# Designing a nanobody against a Streptomyces RidA family protein

The target is a RidA family protein from an unclassified Streptomyces: MSDRITRINPRGLHETPGYHHITVVEAGRTAYLAGQCPLDEAGTVVGRGDHAAQAARVAANSLIALAAVGARPEDVVRSVIYVVSERTPVLSAVWKAFNASPLGPAFSTASTLLGVAQLGFTGQLVELDLTVALPA

The starting nanobody, numbered sequentially like the target, is: QVQLQESGGGLVQPGGSLRLSCAASGSISKMDELGWYRQPPGKQREWVATILKDGLIVYADSVKGRFAISRDNAKNTVYLQMNDLKPEDTAVYYCNALYGFDASWGQGTQVTVSS

Folding the sequences together gives this model.
């Protein structure tokens, strides 16, 4: 564990499916990643109509972004997952896919999972917002 | 679910090379993600490399520049070319495939890097 990051599940709150209720970060450099979208390098949405394919691309794009600042998924201190769907089984499947991906440790932190009506790119079904405590 | 079988592991000296293969029982062209993981002795399984359906490839920092993932859709086979092998690369190597939200895993192949 980084000296800067403490994750806490206090008594009196529900058992989580992997995230922590509280993540505490000591002073240091913080990176705020732009929302990661299922776009290729040309800016085209991949996997139209396909939540699983889009989750896979978002996870891979997030790994590229983390590597660019010398961070690992374990250095993520906040994650927000946006899913275009009104159906909780779809949200749950996207949560499970992210946790099973190489990005999985990023979801042990304070995390939020949302169903939304639309995202910013036409055909986009998944977006991931990460905050990172940079290593020294 | 597709069945996966790894091969190509073995003993190799530091600095050596190996090529791992992962044969799939069905089409890999439609898989959302194909990847390699490894489990070092006494440690948890860790991610090595991923190739997505659209061709994007990402690597773990520890293998970047030394390992190369590839696929041959006609042969339904995923490869991991491992160069400049180090003792810390010693592990059981597993391939996996994701389609939709379903994951398939191979049984693994042992790679041992020792002088």
């Amino acid at each position: 564990m980084s000296d800067r990051i403490t994750r806490i599940n206090p008594r009196g709150l529900h058992e989580t499916p992997g995230y922590h209720h509280i993540t505490v970060v000591e002073a240091g450099r913080t990176a705020y990643l732009a929302g990661q979208c299922p776009l290729d390098e040309a800016g085209t949405v991949v996997g139209r109509g396909d939540h699983a394919a889009q989750a896979a691309r978002v996870a891979a794009n997030s790994l590229i972004a983390l590597a660019a600042v010398g961070a690992r998924p374990e250095d993520v201190v906040r994650s927000v997952i946006y899913v275009v769907s009104e159906r909780t089984p779809v949200l749950s499947a996207v949560w499970k896919a992210f946790n099973a991906s190489p990005l999985g440790p990023a979801f042990s932190t304070a995390s939020t999972l949302l169903g939304v009506a639309q995202l910013g790119f036409t055909g986009q079904l998944v977006e991931l917002d990460l905050t990172v405590a940079l290593p020294a | 679910q597709v069945q996966l079988q790894e091969s190509g592991g073995g003993l190799v000296q530091p600095g050596g090379s190996l090529r791992l293969s992962c044969a799939a029982s069905g089409s890999i062209s439609k898989m959302d993600e194909l990847g390699w993981y490894r489990q070092p002795p006494g440690k948890q399984r860790e991610w090595v490399a991923t190739i997505l359906k659209d061709g994007l490839i990402v690597y773990a920092d520890s293998v970047k520049g030394r390992f190369a993932i590839s696929r041959d859709n006609a042969k339904n086979t995923v490869y991991l070319q491992m160069n400049d092998l180090k003792p810390e690369d010693t592990a059981v190597y597993y391939c996996n495939a994701l389609y939709g939200f379903d994951a398939s895993w191979g049984q693994g192949t042992q790679v041992t890097v020792s002088s």

All structures and binding effects described here are computed, and none are measured.

## Mutant 1

Problem: What does Leu98Tyr, in the binder's CDR3, do to the starting design?

Solution: It is strongly disfavored by the calculation. Leu98 has no stable contact with the target, and with tyrosine the binder cannot be placed reliably. The contacts offer no explanation.

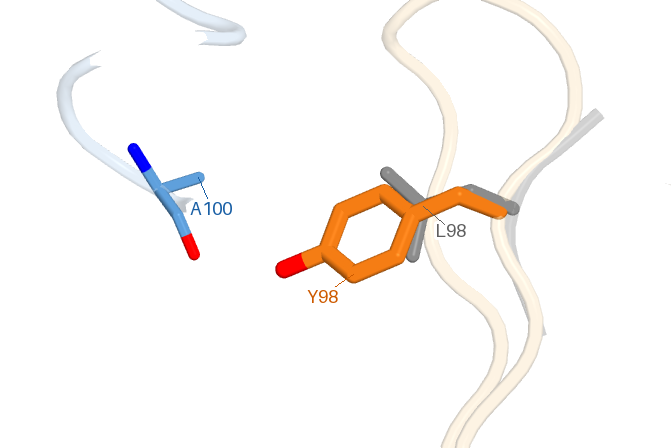
Leu98Tyr is overlaid on the earlier pose near target Ala100, with the old side chain gray, the new one orange and target residues blue. Throughout, dashed lines are the polar contacts of just the one model drawn; only those that persist from model to model count as bonds in the text.

## Mutant 2

Problem: How do Asp32Glu in CDR1 and Asp54Phe in CDR2 fare together?

Solution: They are predicted to diminish binding sharply. Binder Asp32 touches target Ala53 and lies near the like-charged Asp50, while binder Asp54 forms a salt bridge with target Arg57. Glutamate keeps the possible repulsion and phenylalanine cannot form the bridge. No dependable pose emerges, and either mutation could be responsible.

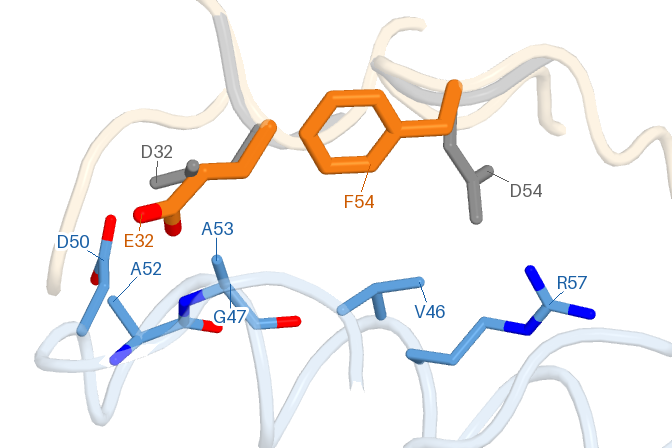
Asp32Glu and Asp54Phe are overlaid on the earlier pose near target Asp50, Ala53 and Arg57.

## Mutant 3

Problem: What follows from Phe101Ser in CDR3?

Solution: The calculation disfavors it heavily. The binder's ring rests against target His51, Ala52, Ala93, Val94 and Ala97, whereas the mutant has no clear docking position. Serine probably gives up that packing without supplying another interaction.

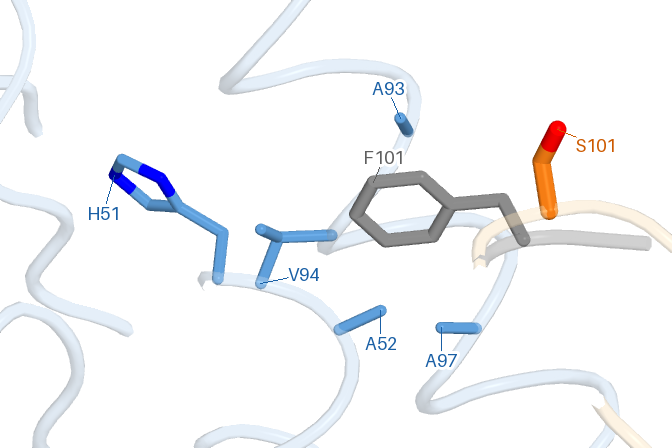
Phe101Ser is overlaid on the earlier pose beside target His51, Ala52, Ala93, Val94 and Ala97.

## Mutant 4

Problem: What is the effect of Leu52Tyr in CDR2?

Solution: This mutation is predicted to diminish binding greatly. Binder Leu52 lies against Ala56, Arg57 and Ala60 on a target helix. With tyrosine the pose becomes uncertain, perhaps because the ring is too bulky for that spot.

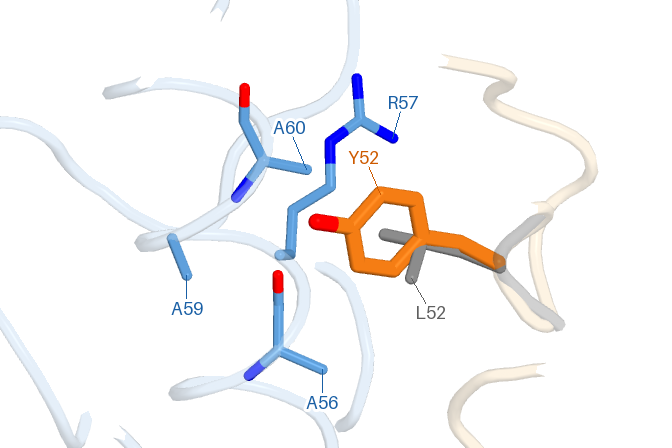
Leu52Tyr is overlaid on the earlier pose beside target Ala56, Arg57 and Ala60.

## Mutant 5

Problem: How does Asp54Ser in CDR2 fare?

Solution: It is strongly disfavored by the calculation. Neutral serine cannot keep the salt bridge to target Arg57, and no reliable pose is found. As this is the only mutation, the charge pair appears to anchor the starting design.

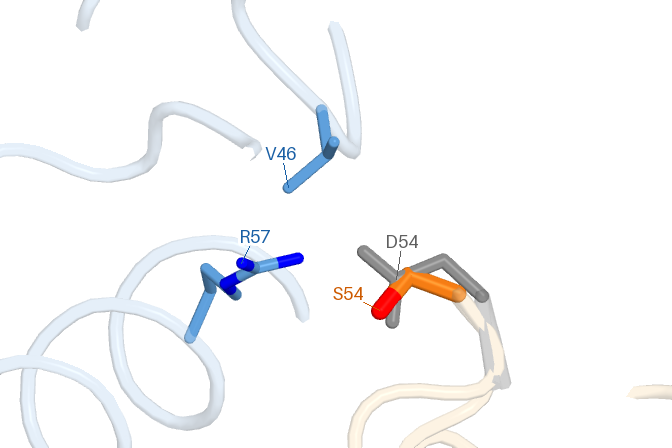
Asp54Ser is overlaid on the earlier pose near target Val46 and Arg57.

## Mutant 6

Problem: What follows from Glu33Tyr in CDR1?

Solution: It is predicted to boost binding greatly, and this mutant becomes the working design. Binder Glu33 only grazes target Ala56 and Pro102, while tyrosine settles against Pro102. An aromatic ring probably suits this nonpolar patch better than a carboxylate.

Elsewhere, binder Asp32 gains contact with target Ala52, binder Lys53 forms a salt bridge with target Asp50, and binder Phe101 leaves target His51.

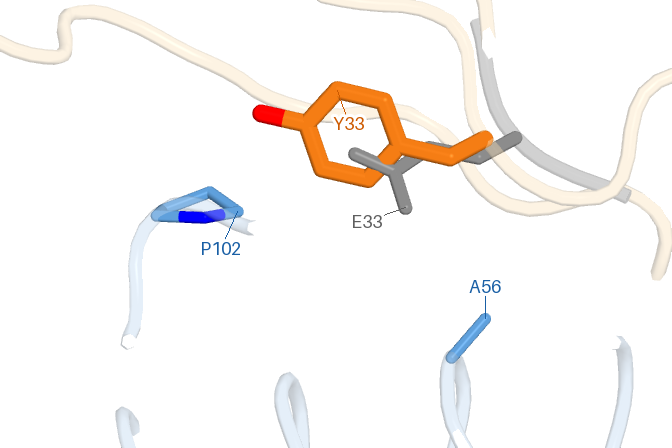
Glu33Tyr is shown with target Ala56 and Pro102.

## Mutant 7

Problem: How do Asp32Asn in CDR1 and Phe101Glu in CDR3 fare together?

Solution: The pair is favored by the calculation and joins Tyr33 in the working design. Binder Asn32 keeps contact with target Ala52, lets go of Ala53 and removes the like charge near Asp50. Binder Glu101 trades the ring's nonpolar contacts for packing and a salt bridge with target Lys96. Either change could outweigh the loss of binder Lys53's bridge to target Asp50, so the credit cannot be divided.

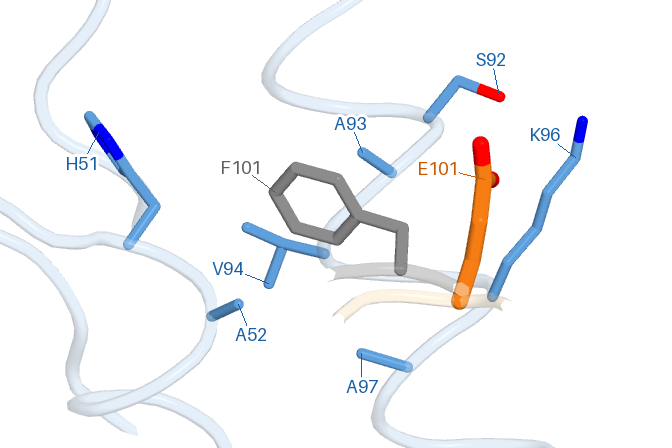
Phe101Glu is shown with target residues including Ala93, Lys96 and Ala97.

## Mutant 8

Problem: What happens with Asp54Thr in CDR2 and Leu98Pro in CDR3?

Solution: The calculation disfavors them heavily, and the binder has no trustworthy placement. Threonine forfeits the bridge to target Arg57. Proline replaces a leucine that now touches target Ala100, and may also distort the backbone. Their effects cannot be separated.

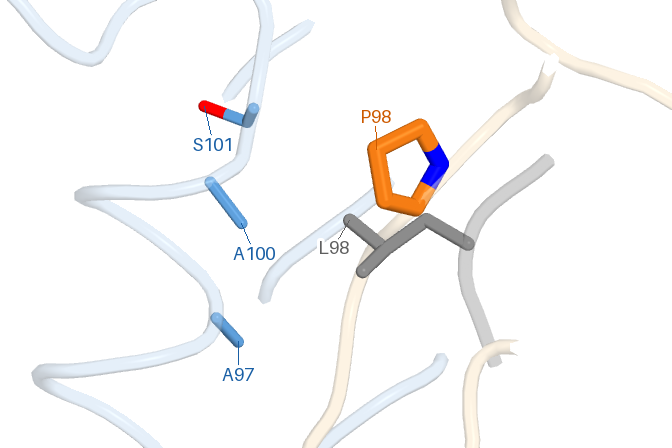
Leu98Pro is shown with target Ala97, Ala100 and Ser101.

## Mutant 9

Problem: What do Asn32Phe in CDR1 and Leu56Trp in CDR2 do together?

Solution: They are predicted to diminish binding steeply. Binder Asn32 meets target Ala52, and binder Leu56 meets target Arg57 and Ile64. The mutant lacks a credible pose, possibly because one or both large rings crowd the helix.

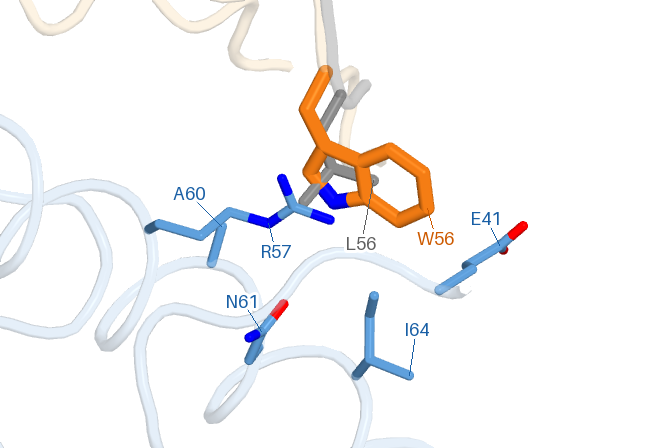
Leu56Trp is shown with target residues including Arg57, Asn61 and Ile64.

## Mutant 10

Problem: What is the effect of Tyr33Arg in CDR1?

Solution: It is disfavored by the calculation by a wide margin. In the working design, binder Tyr33 lies against target Ala56, Ser101 and Pro102 and hydrogen bonds to the Ala56 backbone. Arginine keeps only Pro102 and bonds to the Ala100 backbone instead.

Binder Leu98 loses target Ala100, while binder Asn32 and Asp54 gain packing with target Ala53 and Arg57, respectively. A flexible, charged chain seems a poor substitute for the ring.

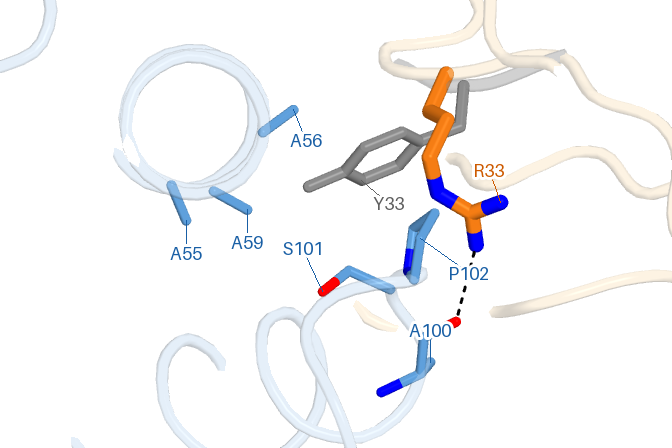
Tyr33Arg is shown with target residues including Ala56, Ala100 and Pro102.

## Mutant 11

Problem: How do Thr50Ile and Leu56Val, both in CDR2, fare?

Solution: Together they are predicted to diminish binding. Binder Ile50 presses on target Pro102, which threonine only brushes, but the shorter Val56 keeps target Arg57 and misses Ile64. The lost reach may outweigh the gain, though neither mutation is tested alone.

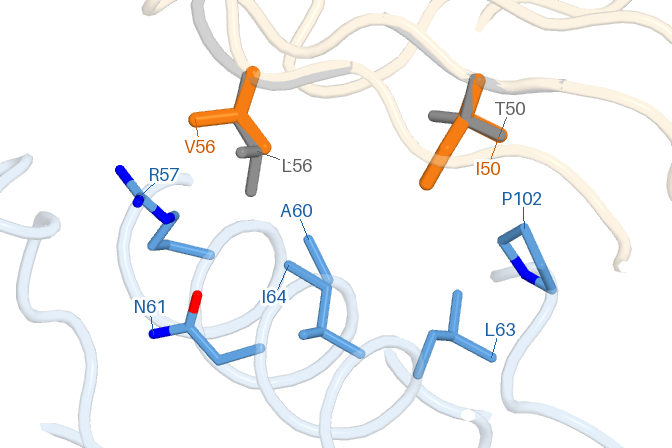
Thr50Ile and Leu56Val are shown with target residues including Arg57, Ile64 and Pro102.

## Mutant 12

Problem: What follows from Tyr33Phe in CDR1 with Asp54Ser in CDR2?

Solution: The calculation disfavors this combination. Binder Phe33 keeps the ring's packing but lacks the hydroxyl that bonds to the target's Ala56 backbone, and binder Ser54 scarcely reaches target Arg57. Binder Leu98 gains target Ser101, while binder Leu56 loses target Ile64. The two missing polar links are plausible causes, in unknown proportion.

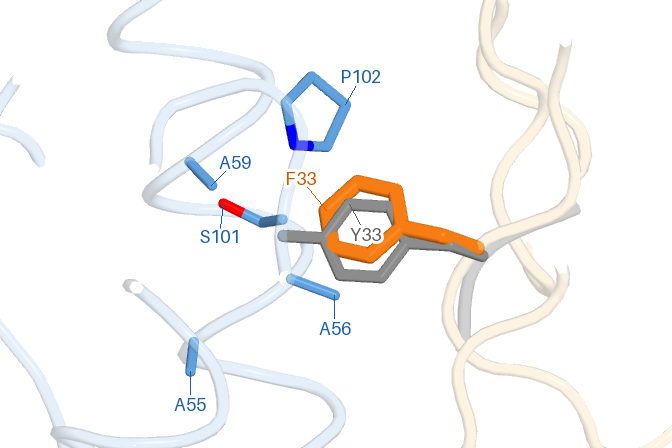
Tyr33Phe is shown with target residues including Ala56, Ser101 and Pro102.

## Mutant 13

Problem: What happens with Val58Arg in CDR2 and Glu101Ala in CDR3?

Solution: They are predicted to diminish binding severely. Binder Arg58 still touches target Ile64, and binder Ala101 touches target Ala93 and Lys96, but the salt bridge is gone. Although binder Leu98 gains target Ala97, binder Trp47, Leu52 and Leu56 lose target Leu63, Ala60 and Ile64, respectively. The lost bridge, a charge beside a nonpolar patch, or both may loosen the fit.

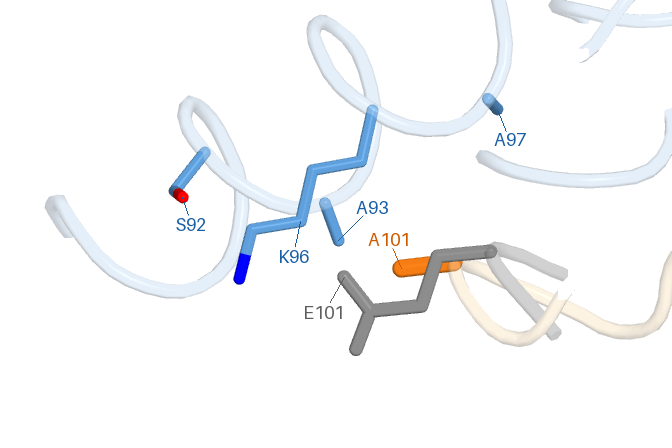
Glu101Ala is shown with target Ser92, Ala93, Lys96 and Ala97.

## Mutant 14

Problem: How does Leu52Glu in CDR2 fare?

Solution: It is disfavored by the calculation. Binder Glu52 keeps target Ala56 and Arg57 and adds a salt bridge to Arg57, but loses Ala60. Binder Tyr33 gains a hydrogen bond to the target's Ala60 backbone, and binder Leu98 meets target Ser101. The cost of burying a carboxylate against alanines probably exceeds these gains.

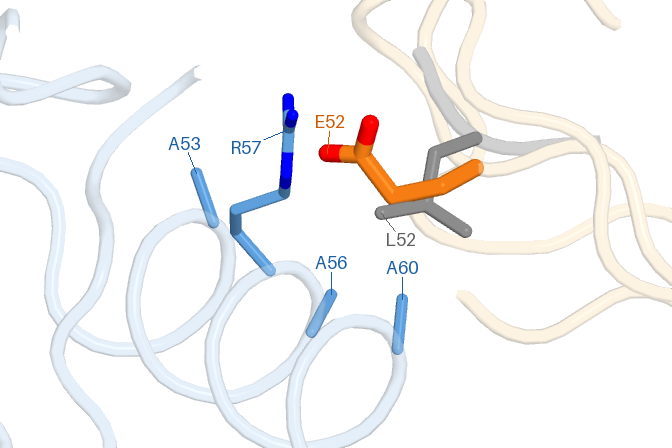
Leu52Glu is shown with target Ala53, Ala56, Arg57 and Ala60.

## Mutant 15

Problem: What does Leu98Tyr in CDR3 do to the current working design?

Solution: Here it is predicted to boost binding, and it is carried forward. Leucine touches only target Ala100, while tyrosine covers Ala97 as well and hydrogen bonds to its backbone. Binder Tyr33 also gains both alanines, moves its hydrogen bond from target Ala56 to the Ala97 backbone, and leaves Pro102. Binder Leu56 loses target Ile64.

The same mutation is strongly disfavored in mutant 1, so its benefit evidently depends on the mutations kept since, perhaps through cooperation with Tyr33.

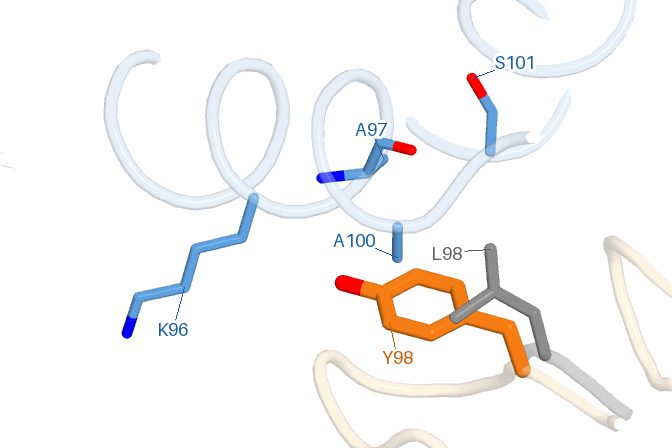
Leu98Tyr is shown with target Lys96, Ala97, Ala100 and Ser101.

## Mutant 16

Problem: What do Asn32Ser in CDR1 and Tyr98Ala in CDR3 do together?

Solution: The calculation disfavors them. Binder Ser32 merely skims target Ala52, Ala53 and Ala56, Ala98 makes no lasting contact, and Tyr33 loses its hold on target Ala97 and Ala100. New contacts from binder Asp54 to target Val46, and from binder Tyr99 to target Asp50, including a hydrogen bond, do not compensate. The tyrosines at 33 and 98 may support each other, though Ser32 could also contribute.

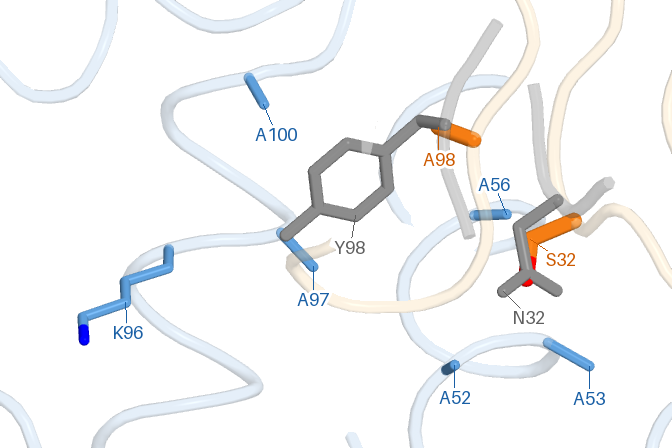
Asn32Ser and Tyr98Ala are shown with target residues including Ala52, Ala97 and Ala100.

## The final design

Mutant 15 is the best overall, carrying Asp32Asn, Glu33Tyr, Leu98Tyr and Phe101Glu. The calculation strongly favors it over the start and models its interface with confidence.

Its sequence is: QVQLQESGGGLVQPGGSLRLSCAASGSISKMNYLGWYRQPPGKQREWVATILKDGLIVYADSVKGRFAISRDNAKNTVYLQMNDLKPEDTAVYYCNAYYGEDASWGQGTQVTVSS

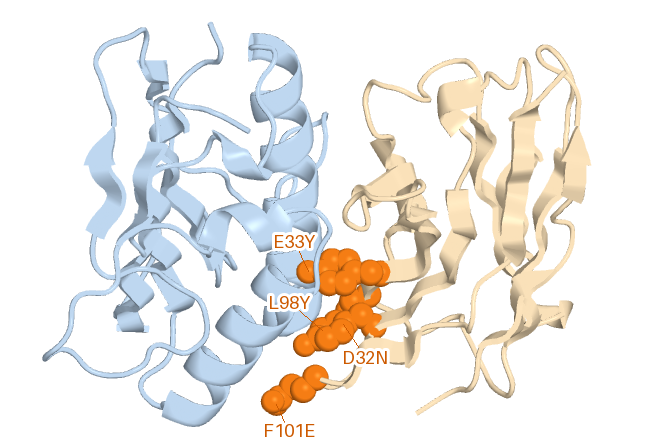
The final complex shows the target in pale blue, the binder in pale orange and the mutated side chains as orange spheres.

## What this target wants

The predictions favor nonpolar packing on alanine-rich helices, supported by two salt bridges: binder Asp54 to target Arg57, and binder Glu101 to target Lys96. They favor tyrosine at binder position 33 and, with the other kept mutations present, at 98. Both rings cover target Ala97 and Ala100 and hydrogen bond to the Ala97 backbone.

The favored design also keeps binder Leu52 against target Ala56, Arg57 and Ala60, Leu56 against Arg57, and Val58 against Ile64. Its framework Trp47 meets target Leu63 and Pro102, and its small, neutral Asn32 meets target Ala52.

The predictions argue against a charge at binder position 33, a charge or a large ring at 52, and losing the acid at 54. Combined mutations suggest, less firmly, avoiding large rings at 32 and 56, arginine at 58, and alanine at 98 or 101.